# Mutating a minibinder against a mannose-6-phosphate isomerase domain

The target was a bacterial mannose-6-phosphate isomerase type II C-terminal domain-containing protein, or one domain of it: MKFSSKHENIPEDEWVWGRETLVWGYEADHAYTLKILAPKVGREGCLSLQYHHQKSETWFVLSGQIWALMIQSGQIITRVMSKGDFQNLPTGTVHRMMAITEDAKVLESSTPDRHAADKSVPKDVVRLHCVHGRDCEEYEAPEGRLLVEKAILVTEEAIRQVELGHIPIEDGLDLLEGGSKINF

The starting binder had 72 residues: NDDDDDDDDDERRVVRVVSSSSIISILIKVKYALRRAIKKLEKSDNKDSKEQIKVLERIIQHLEKLIKKLSQ

In silico complex, binder last:
């Protein structure tokens, strides 16, 4: 295989939580996106608790380990994902990740992010909680607000465990949909 | 932020470029890993595994197109 220099300019952003490589789909006319996420370990690299109005995504762990939280069918599910594990996150699924190891890398494949491609398009994301203090929205349904509050507490315990050098306990895995633990 | 919401100009943000050859190598490895995941899922006989296979096959198709495009 011969690589062309015409495509050498793949952007990589550095954020407070870690690095994001925009492999594909940062232009307005793409049918899907591909990103590689490399979060920092612990609190600093704990991504937002959020959901999307339209975007759906799949996480595939390329290296290292992450802690993932999602809400499926009104239940908080937490899992530790390692290389080769994947998780489908349909539209509207509340989700969050945090790196457990420094070499954690996650491929994210998603339907298009119209706002990322064109800032005049309204944001698709609803941020519910941010460890970095960015603006957040309140979940509209009252029963969802209690789940969000619980998810924040569950996140704080996972952060504490990771920063002590421990792997957080998984919960709710018997209810997991759209994901699999496949060791490679 | 995983949705690229960059309204905070005071955050340290560095845009840089990485080589397409290093990305292509990663995409090839991911493609093979996804194929292995599909083989394991095919041993399962439930509706959730079949839906997951469809998702992974779509991602593989996108990776193959992208690898070809980046290789030119």
């Amino acid at each position: 295989m011969k690589f062309s220099s015409k495509h050498e300019n793949i952007p990589e952003d550095e954020w407070v939580w870690g690095r994001e490589t925009l492999v594909w789909g940062y232009e307005a006319d793409h049918a899907y996106t591909l990103k590689i996420l490399a979060p920092k370990v612990g609190r600093e690299g704990c991504l937002s608790l959020q959901y999307h109005h339209q975007k759906s995504e799949t996480w595939f762990v390329l290296s290292g380990q992450i802690w993932a939280l999602m809400i499926q069918s009104g239940q908080i599910i937490t899992r530790v994902m390692s290389k080769g594990d994947f998780q489908n996150l349909p539209t509207g699924t509340v989700h969050r990740m945090m790196a457990i190891t420094e070499d954690a890398k996650v491929l994210e494949s998603s339907t298009p992010d119209r706002h990322a491609a064109d800032k005049s398009v309204p944001k698709d994301v609803v941020r519910l909680h941010c460890v970095h203090g960015r603006d957040c929205e309140e979940y509209e349904a009252p029963e969802g607000r209690l789940l969000v509050e619980k998810a924040i507490l569950v996140t704080e315990e996972a952060i504490r465990q990771v920063e002590l050098g421990h792997i957080p306990i998984e919960d709710g895995l018997d209810l997991l949909e759209g994901g699999s633990k496949i060791n490679f | 932020n995983d949705d690229d919401d960059d309204d905070d100009d005071d955050e340290r943000r560095v845009v840089r470029v990485v080589s397409s050859s290093s990305i292509i190598s990663i995409l090839i490895k991911v493609k093979y890993a996804l194929r292995r995941a599909i083989k394991k899922l095919e041993k399962s006989d439930n509706k959730d595994s079949k839906e997951q296979i469809k998702v992974l096959e779509r991602i593989i198709q996108h990776l193959e197109k992208l690898i070809k495009k980046l290789s030119q």

The binder's acidic N-terminal loop lay near target lysines, and its single strand paired with target residues Ile10 to Glu14. Its two helices covered a largely hydrophobic sheet bearing target Trp24, Phe60 and Phe86.

All structures and binding effects here are model predictions, and experiments might disagree. Each variant was compared with the template, the best design up to that point. Mutations always refer to the binder.

## The acidic loop and the helical face

The first variant combined D2N in the loop, R13H in the strand and K69R in helix 2, and was predicted to be neutral. The pose shifted, and His13 lost arginine's salt bridge to target Asp13 and packing against Trp15, while Arg69 still met target Trp24. The starting design remained the template.

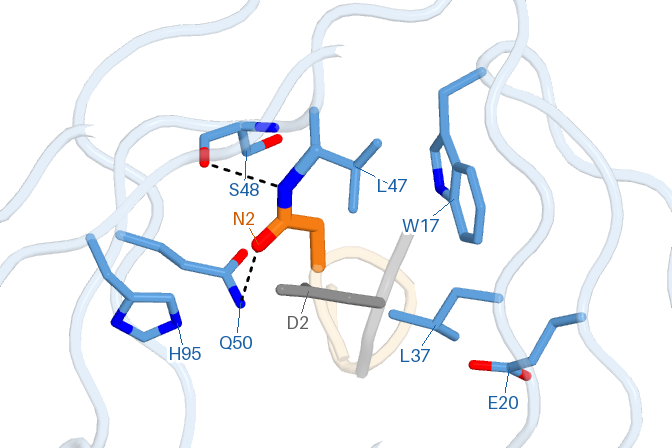
D2N near target Trp17, Glu20 and Gln50, with the old side chain gray, the new one orange and target residues blue. The close-ups each come from a single predicted structure, whose polar contacts are dashed; the text follows the consensus of the predictions, so the two can differ.

The helical mutations L34Y, L56I and L70T were predicted to be deleterious. Binder Leu34 and Leu56 had rested against target Phe60 and Phe86, respectively. A bulkier ring or a differently branched chain may have fitted poorly there, but the variant could not be placed reliably.

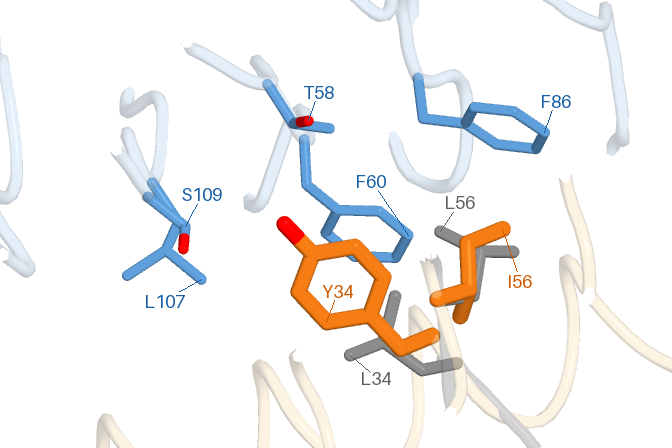
L34Y and L56I, overlaid on the template's pose, near target Phe60 and Phe86.

For A33F, K69H and L70V, also in the helices, the prediction was deleterious, with no dependable pose. Binder Ala33 had touched target Phe60, where a phenyl ring might not fit, and Lys69 had lain against target Trp24.

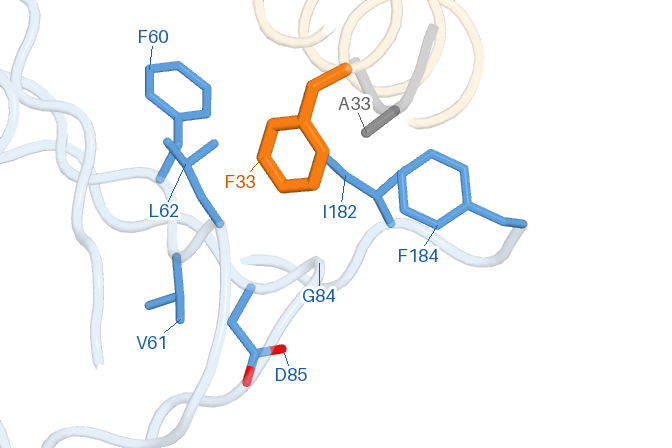
A33F near target Phe60, Leu62 and Ile182.

S19R, just after the strand, with Q52M and I59H in helix 2, was predicted to be deleterious. Binder Gln52 had contacted target Phe86, and Ile59 had covered target Thr58 and Ser109. Burying a polar histidine could have been costly, although the uncertain placement left this unresolved.

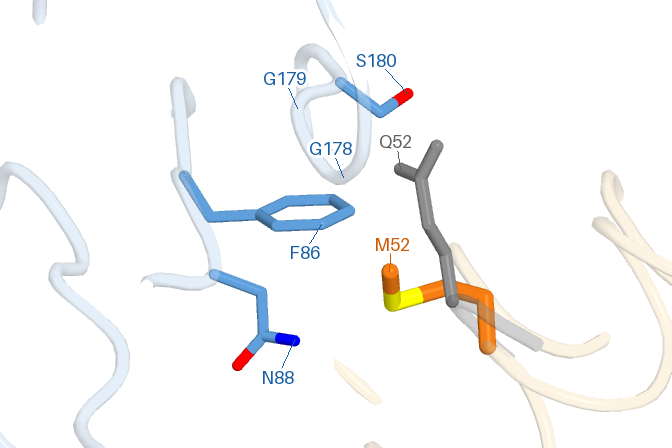
Q52M near target Phe86, Gly178 and Gly179.

Combining D2Y, V18M in the strand and I24F in helix 1 gave a deleterious prediction. Met18 kept the backbone hydrogen bond to target Ile10 but lost valine's packing there. Neither new aromatic ring found a lasting partner to compensate.

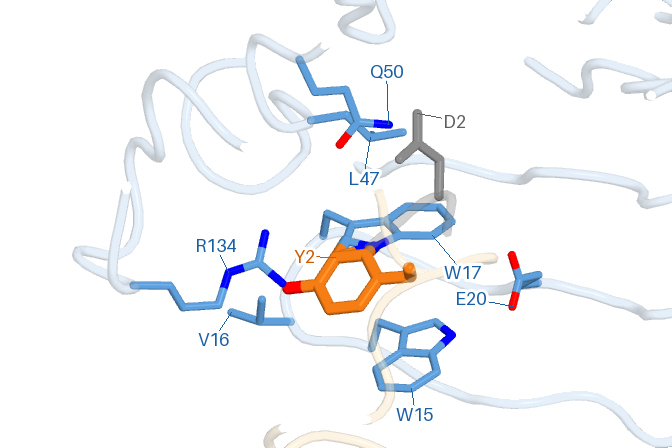
D2Y near target Trp15, Trp17 and Arg134.

D2E and E11I in the loop, with L56H, were predicted to be deleterious, and the binder's position became uncertain. Both loop residues had only grazed the target, so suspicion fell on replacing leucine with a polar ring beside target Phe86.

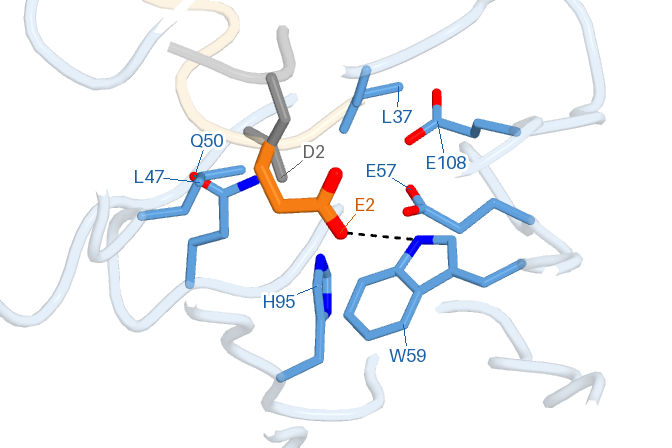
D2E near target Gln50, Glu57 and His95.

## Around target Phe86 and Trp15

R12L in the loop, A37T in helix 1 and K65H in helix 2 were predicted to be strongly beneficial. The old residues had made little or no contact. Now Leu12 packed against target Val16, and His65 hydrogen-bonded to target Tyr32. Thr37, offering both a methyl and a hydroxyl, touched target Phe60 and Phe86 and bonded to the Gly84 backbone. Any of these could have contributed, and all three mutations entered the template.

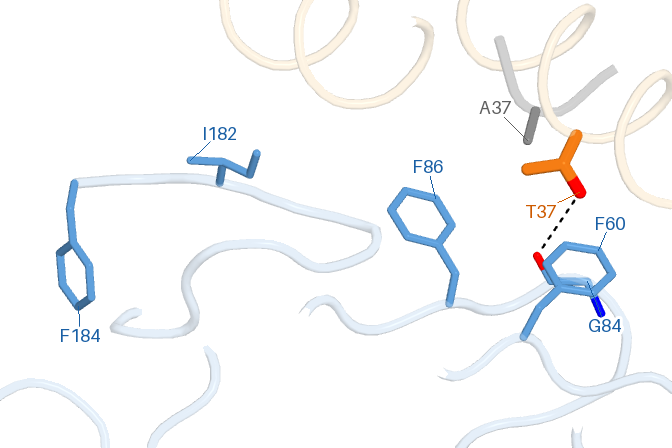
A37T near target Phe60, Gly84 and Phe86.

Next came D2M and D6L in the loop with T37Y, a combination predicted to be beneficial. In a shifted pose, Met2 and Leu6 met target Trp17 and Trp15, respectively, where the aspartates had contributed little. Tyr37 gave up target Phe60 and Gly84, kept Phe86, and reached Ile182 and Ser180, hydrogen-bonding to the serine. Added nonpolar contact plausibly helped at both sites, and this variant became the template.

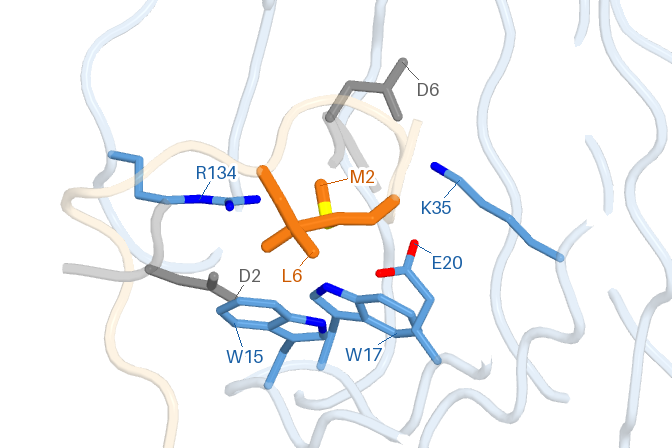
D2M and D6L near target Trp15 and Trp17, with the old binder overlaid on the new pose.

D7L in the loop, Y37T and D48R in helix 2 were together predicted to be deleterious. Leu7 forfeited a salt bridge to target Lys123, while Thr37 regained target Phe60 but lost Ser180 and Ile182. Either loss could have mattered. Position 48 had no lasting partner before or after.

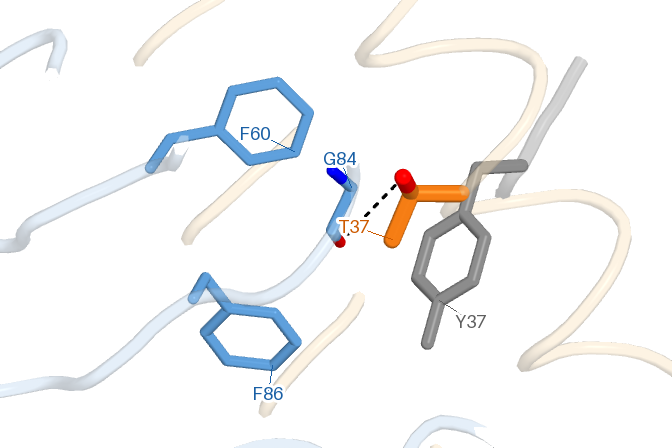
Y37T near target Phe60, Gly84 and Phe86, with the old binder overlaid on the new pose.

## The strand, the loop and helix 2

The variant with E11P in the loop, V17Y in the strand and H62N in helix 2 was predicted to be neutral and was not kept. Tyr17 extended valine's contact with target Asn9 to Ile10 and Pro11, without evident net benefit. Pro11 stayed free, and Asn62 preserved packing and a backbone hydrogen bond with target Tyr32.

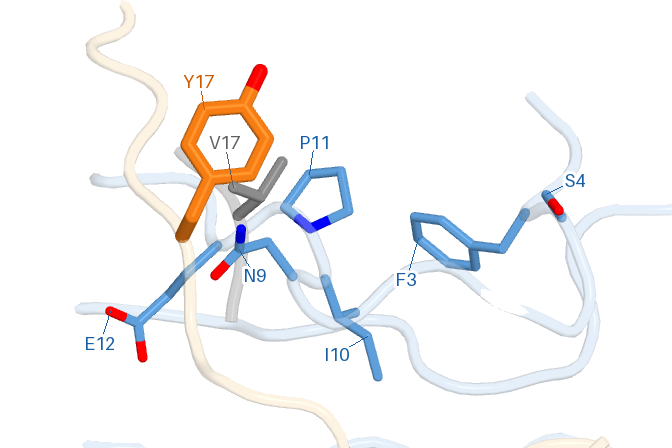
V17Y near target Asn9, Ile10 and Pro11.

D4I and D7Y in the loop, plus V15T in the strand, had a neutral predicted effect, leaving the template unchanged. Positions 4 and 15 remained marginal. Tyr7 lost the salt bridge to target Lys123, suggesting that this charge pair was dispensable.

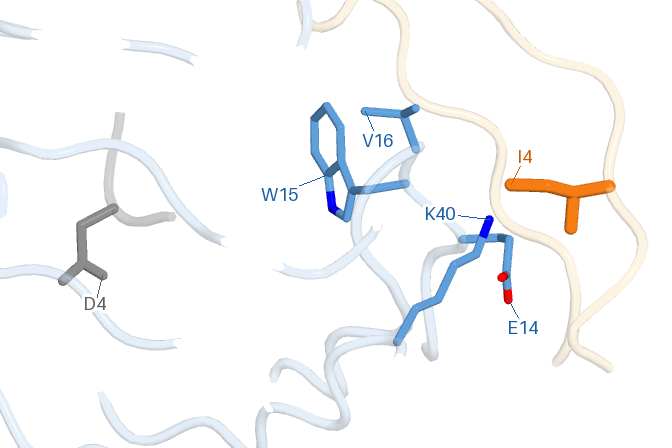
D4I near target Glu14 and Trp15, with the old binder overlaid on the new pose.

For D5E in the loop with I59V and L66Q in helix 2, the prediction was neutral, and the template stood. Glu5 kept the salt bridge to target Arg134 but exchanged Arg127 for contact with Trp17. The smaller Val59 lost target Phe60, whereas Gln66 retained leucine's packing and added a hydrogen bond to target Tyr32. Gains and losses may have cancelled.

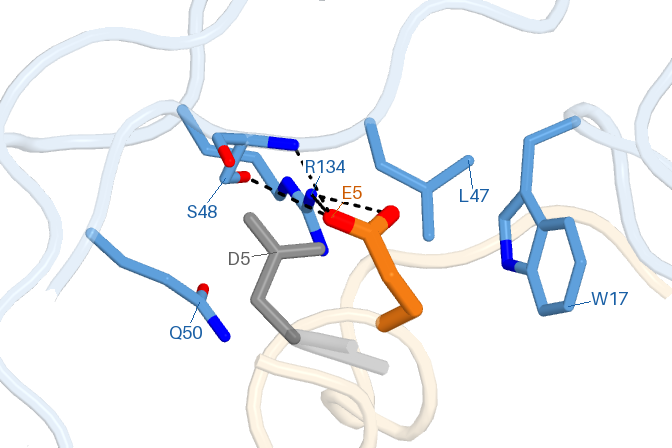
D5E near target Trp17 and Arg134, with the old binder overlaid on the new pose.

At the N-terminus, N1G, M2D and D4S were predicted to be neutral and were set aside. Gly1 and Ser4 gained hydrogen bonds. Asp2 traded methionine's contact with target Trp17 for salt bridges to Lys35 and Lys55, but also approached target Asp113 and Asp124, whose like charges may have offset the gain.

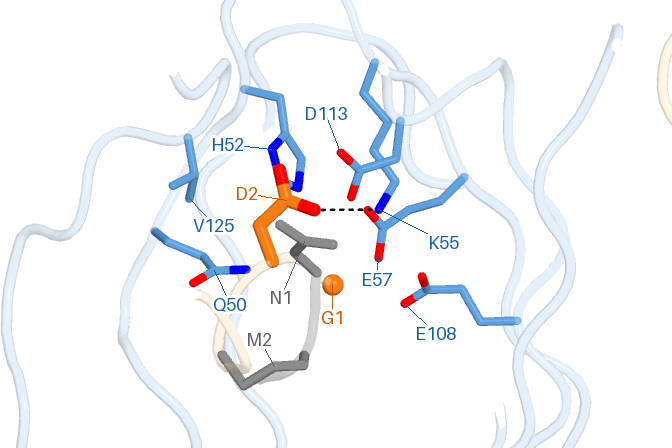
N1G and M2D near target His52, Lys55, Glu57 and Asp113.

D10G in the loop, with R16K and V17Y in the strand, was predicted to be neutral and was not adopted. Gly10 lost contacts with target Trp15 and Arg134, while Tyr17 again reached target Pro11. Lys16 maintained the pairing with target Glu12, which used backbone atoms.

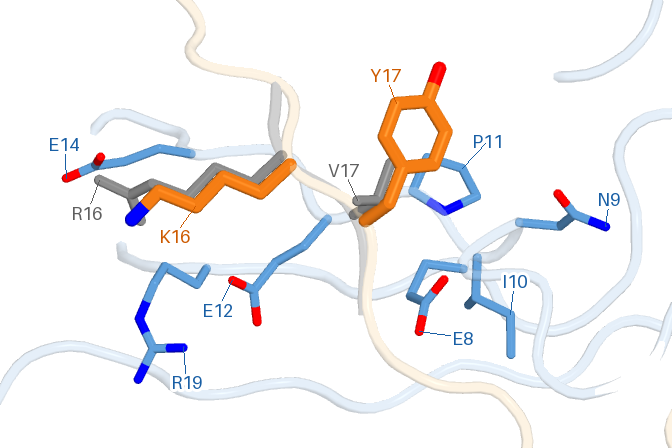
R16K and V17Y near target Asn9, Pro11 and Glu12.

Together, D3E in the loop, V17Y and H62Q gave a neutral prediction. Glu3 kept its hydrogen bonds to target Ser48 and formed a salt bridge with Arg134, but binder Asp5 lost its own bridge to that arginine. Gln62 added a hydrogen bond to target Ser109, and Tyr17 touched target Pro11. The contacts did not explain why these additions brought no gain, and the template stayed.

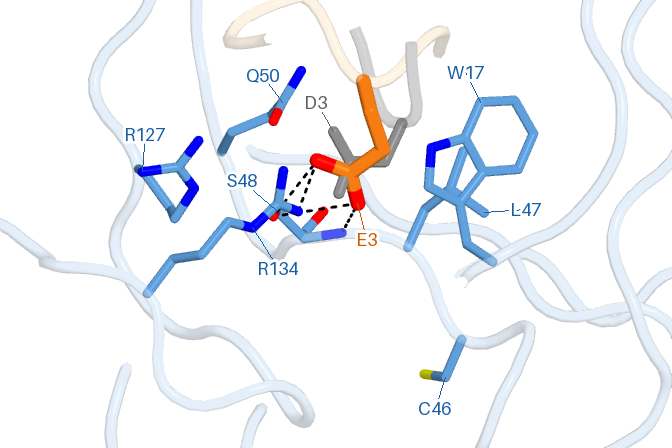
D3E near target Leu47, Ser48 and Arg134.

## The N-terminus and helix 1

N1L, with V30G and R36P in helix 1, was predicted to be strongly deleterious. Leu1 gained packing against target Leu47, Trp59 and His95, but Gly30 lost target Leu107, and Pro36 lost arginine's hydrogen bond to the target Asn183 backbone. Neighboring binder residues also lost contacts. Glycine is flexible and proline lacks a backbone amide hydrogen, so both probably destabilized the helix.

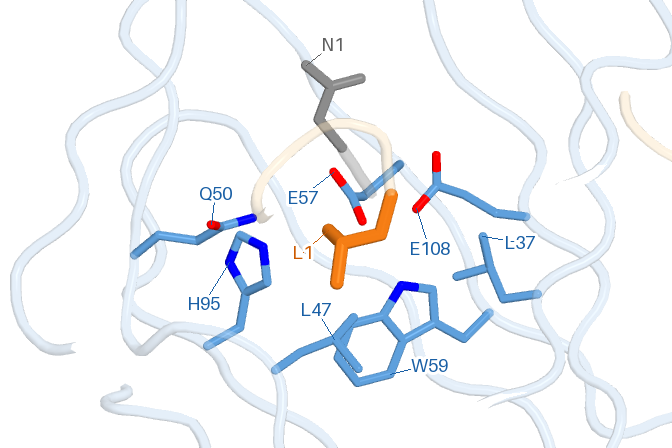
N1L near target Leu47, Trp59 and His95.

D4I, Y37T and H62Q were predicted to be deleterious. The pose shifted, with Ile4 meeting target Trp15 and Gln62 bonding to target Ser109. Thr37 recovered the bond to target Gly84 but lost Ser180 and Ile182. Because D4I and H62Q had each appeared in neutral variants, removing the tyrosine was the likeliest cause.

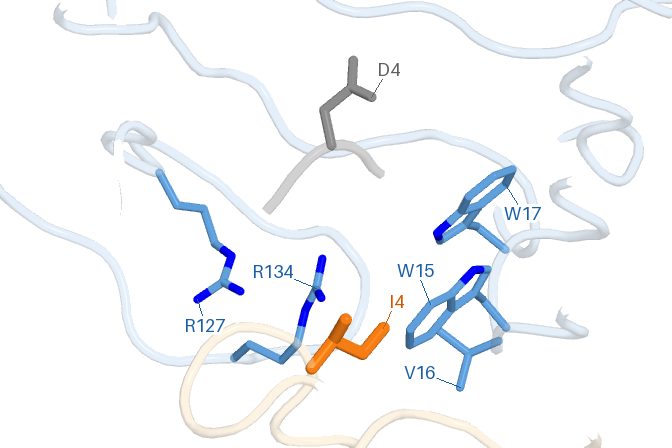
D4I near target Trp15 and Trp17, with the old binder overlaid on the new pose.

## The whole interface

The best design carried D2M, D6L, R12L, A37Y and K65H, together predicted to be strongly beneficial relative to the start, with a confidently modelled interface: NMDDDLDDDDELRVVRVVSSSSIISILIKVKYALRRYIKKLEKSDNKDSKEQIKVLERIIQHLEHLIKKLSQ

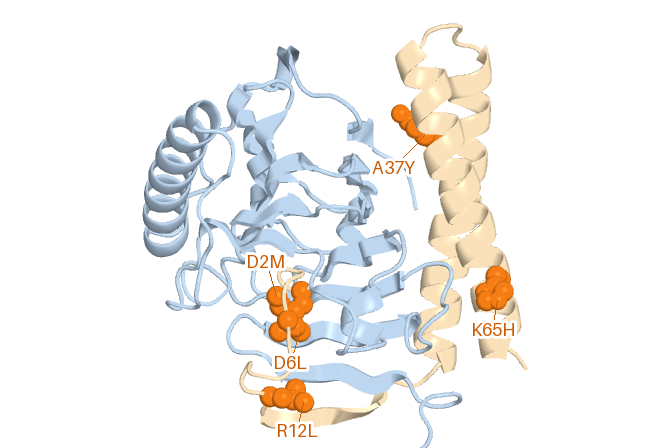
The final complex, with the target pale blue, the binder pale orange and side chains that differ from the start as orange spheres.

The predictions favored intact helices presenting nonpolar side chains to the target's sheet, with binder Val30 on target Leu107, Leu34 and Ile59 on target Phe60, and Leu56 on target Phe86. At binder position 37, they favored a tyrosine long enough to span target Phe86, Ser180 and Ile182. A hydrogen-bonding residue at 65 and hydrophobic residues at 2, 6 and 12, near target Trp15 and Trp17, accompanied the gains, although no mutation was tested alone.

The binder strand paired through its backbone at positions 13, 16 and 18 and tolerated several substitutions, while rearranging loop salt bridges made little predicted difference. The predictions argued against glycine or proline within helix 1, bulky rings at 33 or 34, histidine at 56 or 59, and shortening Tyr37 to threonine.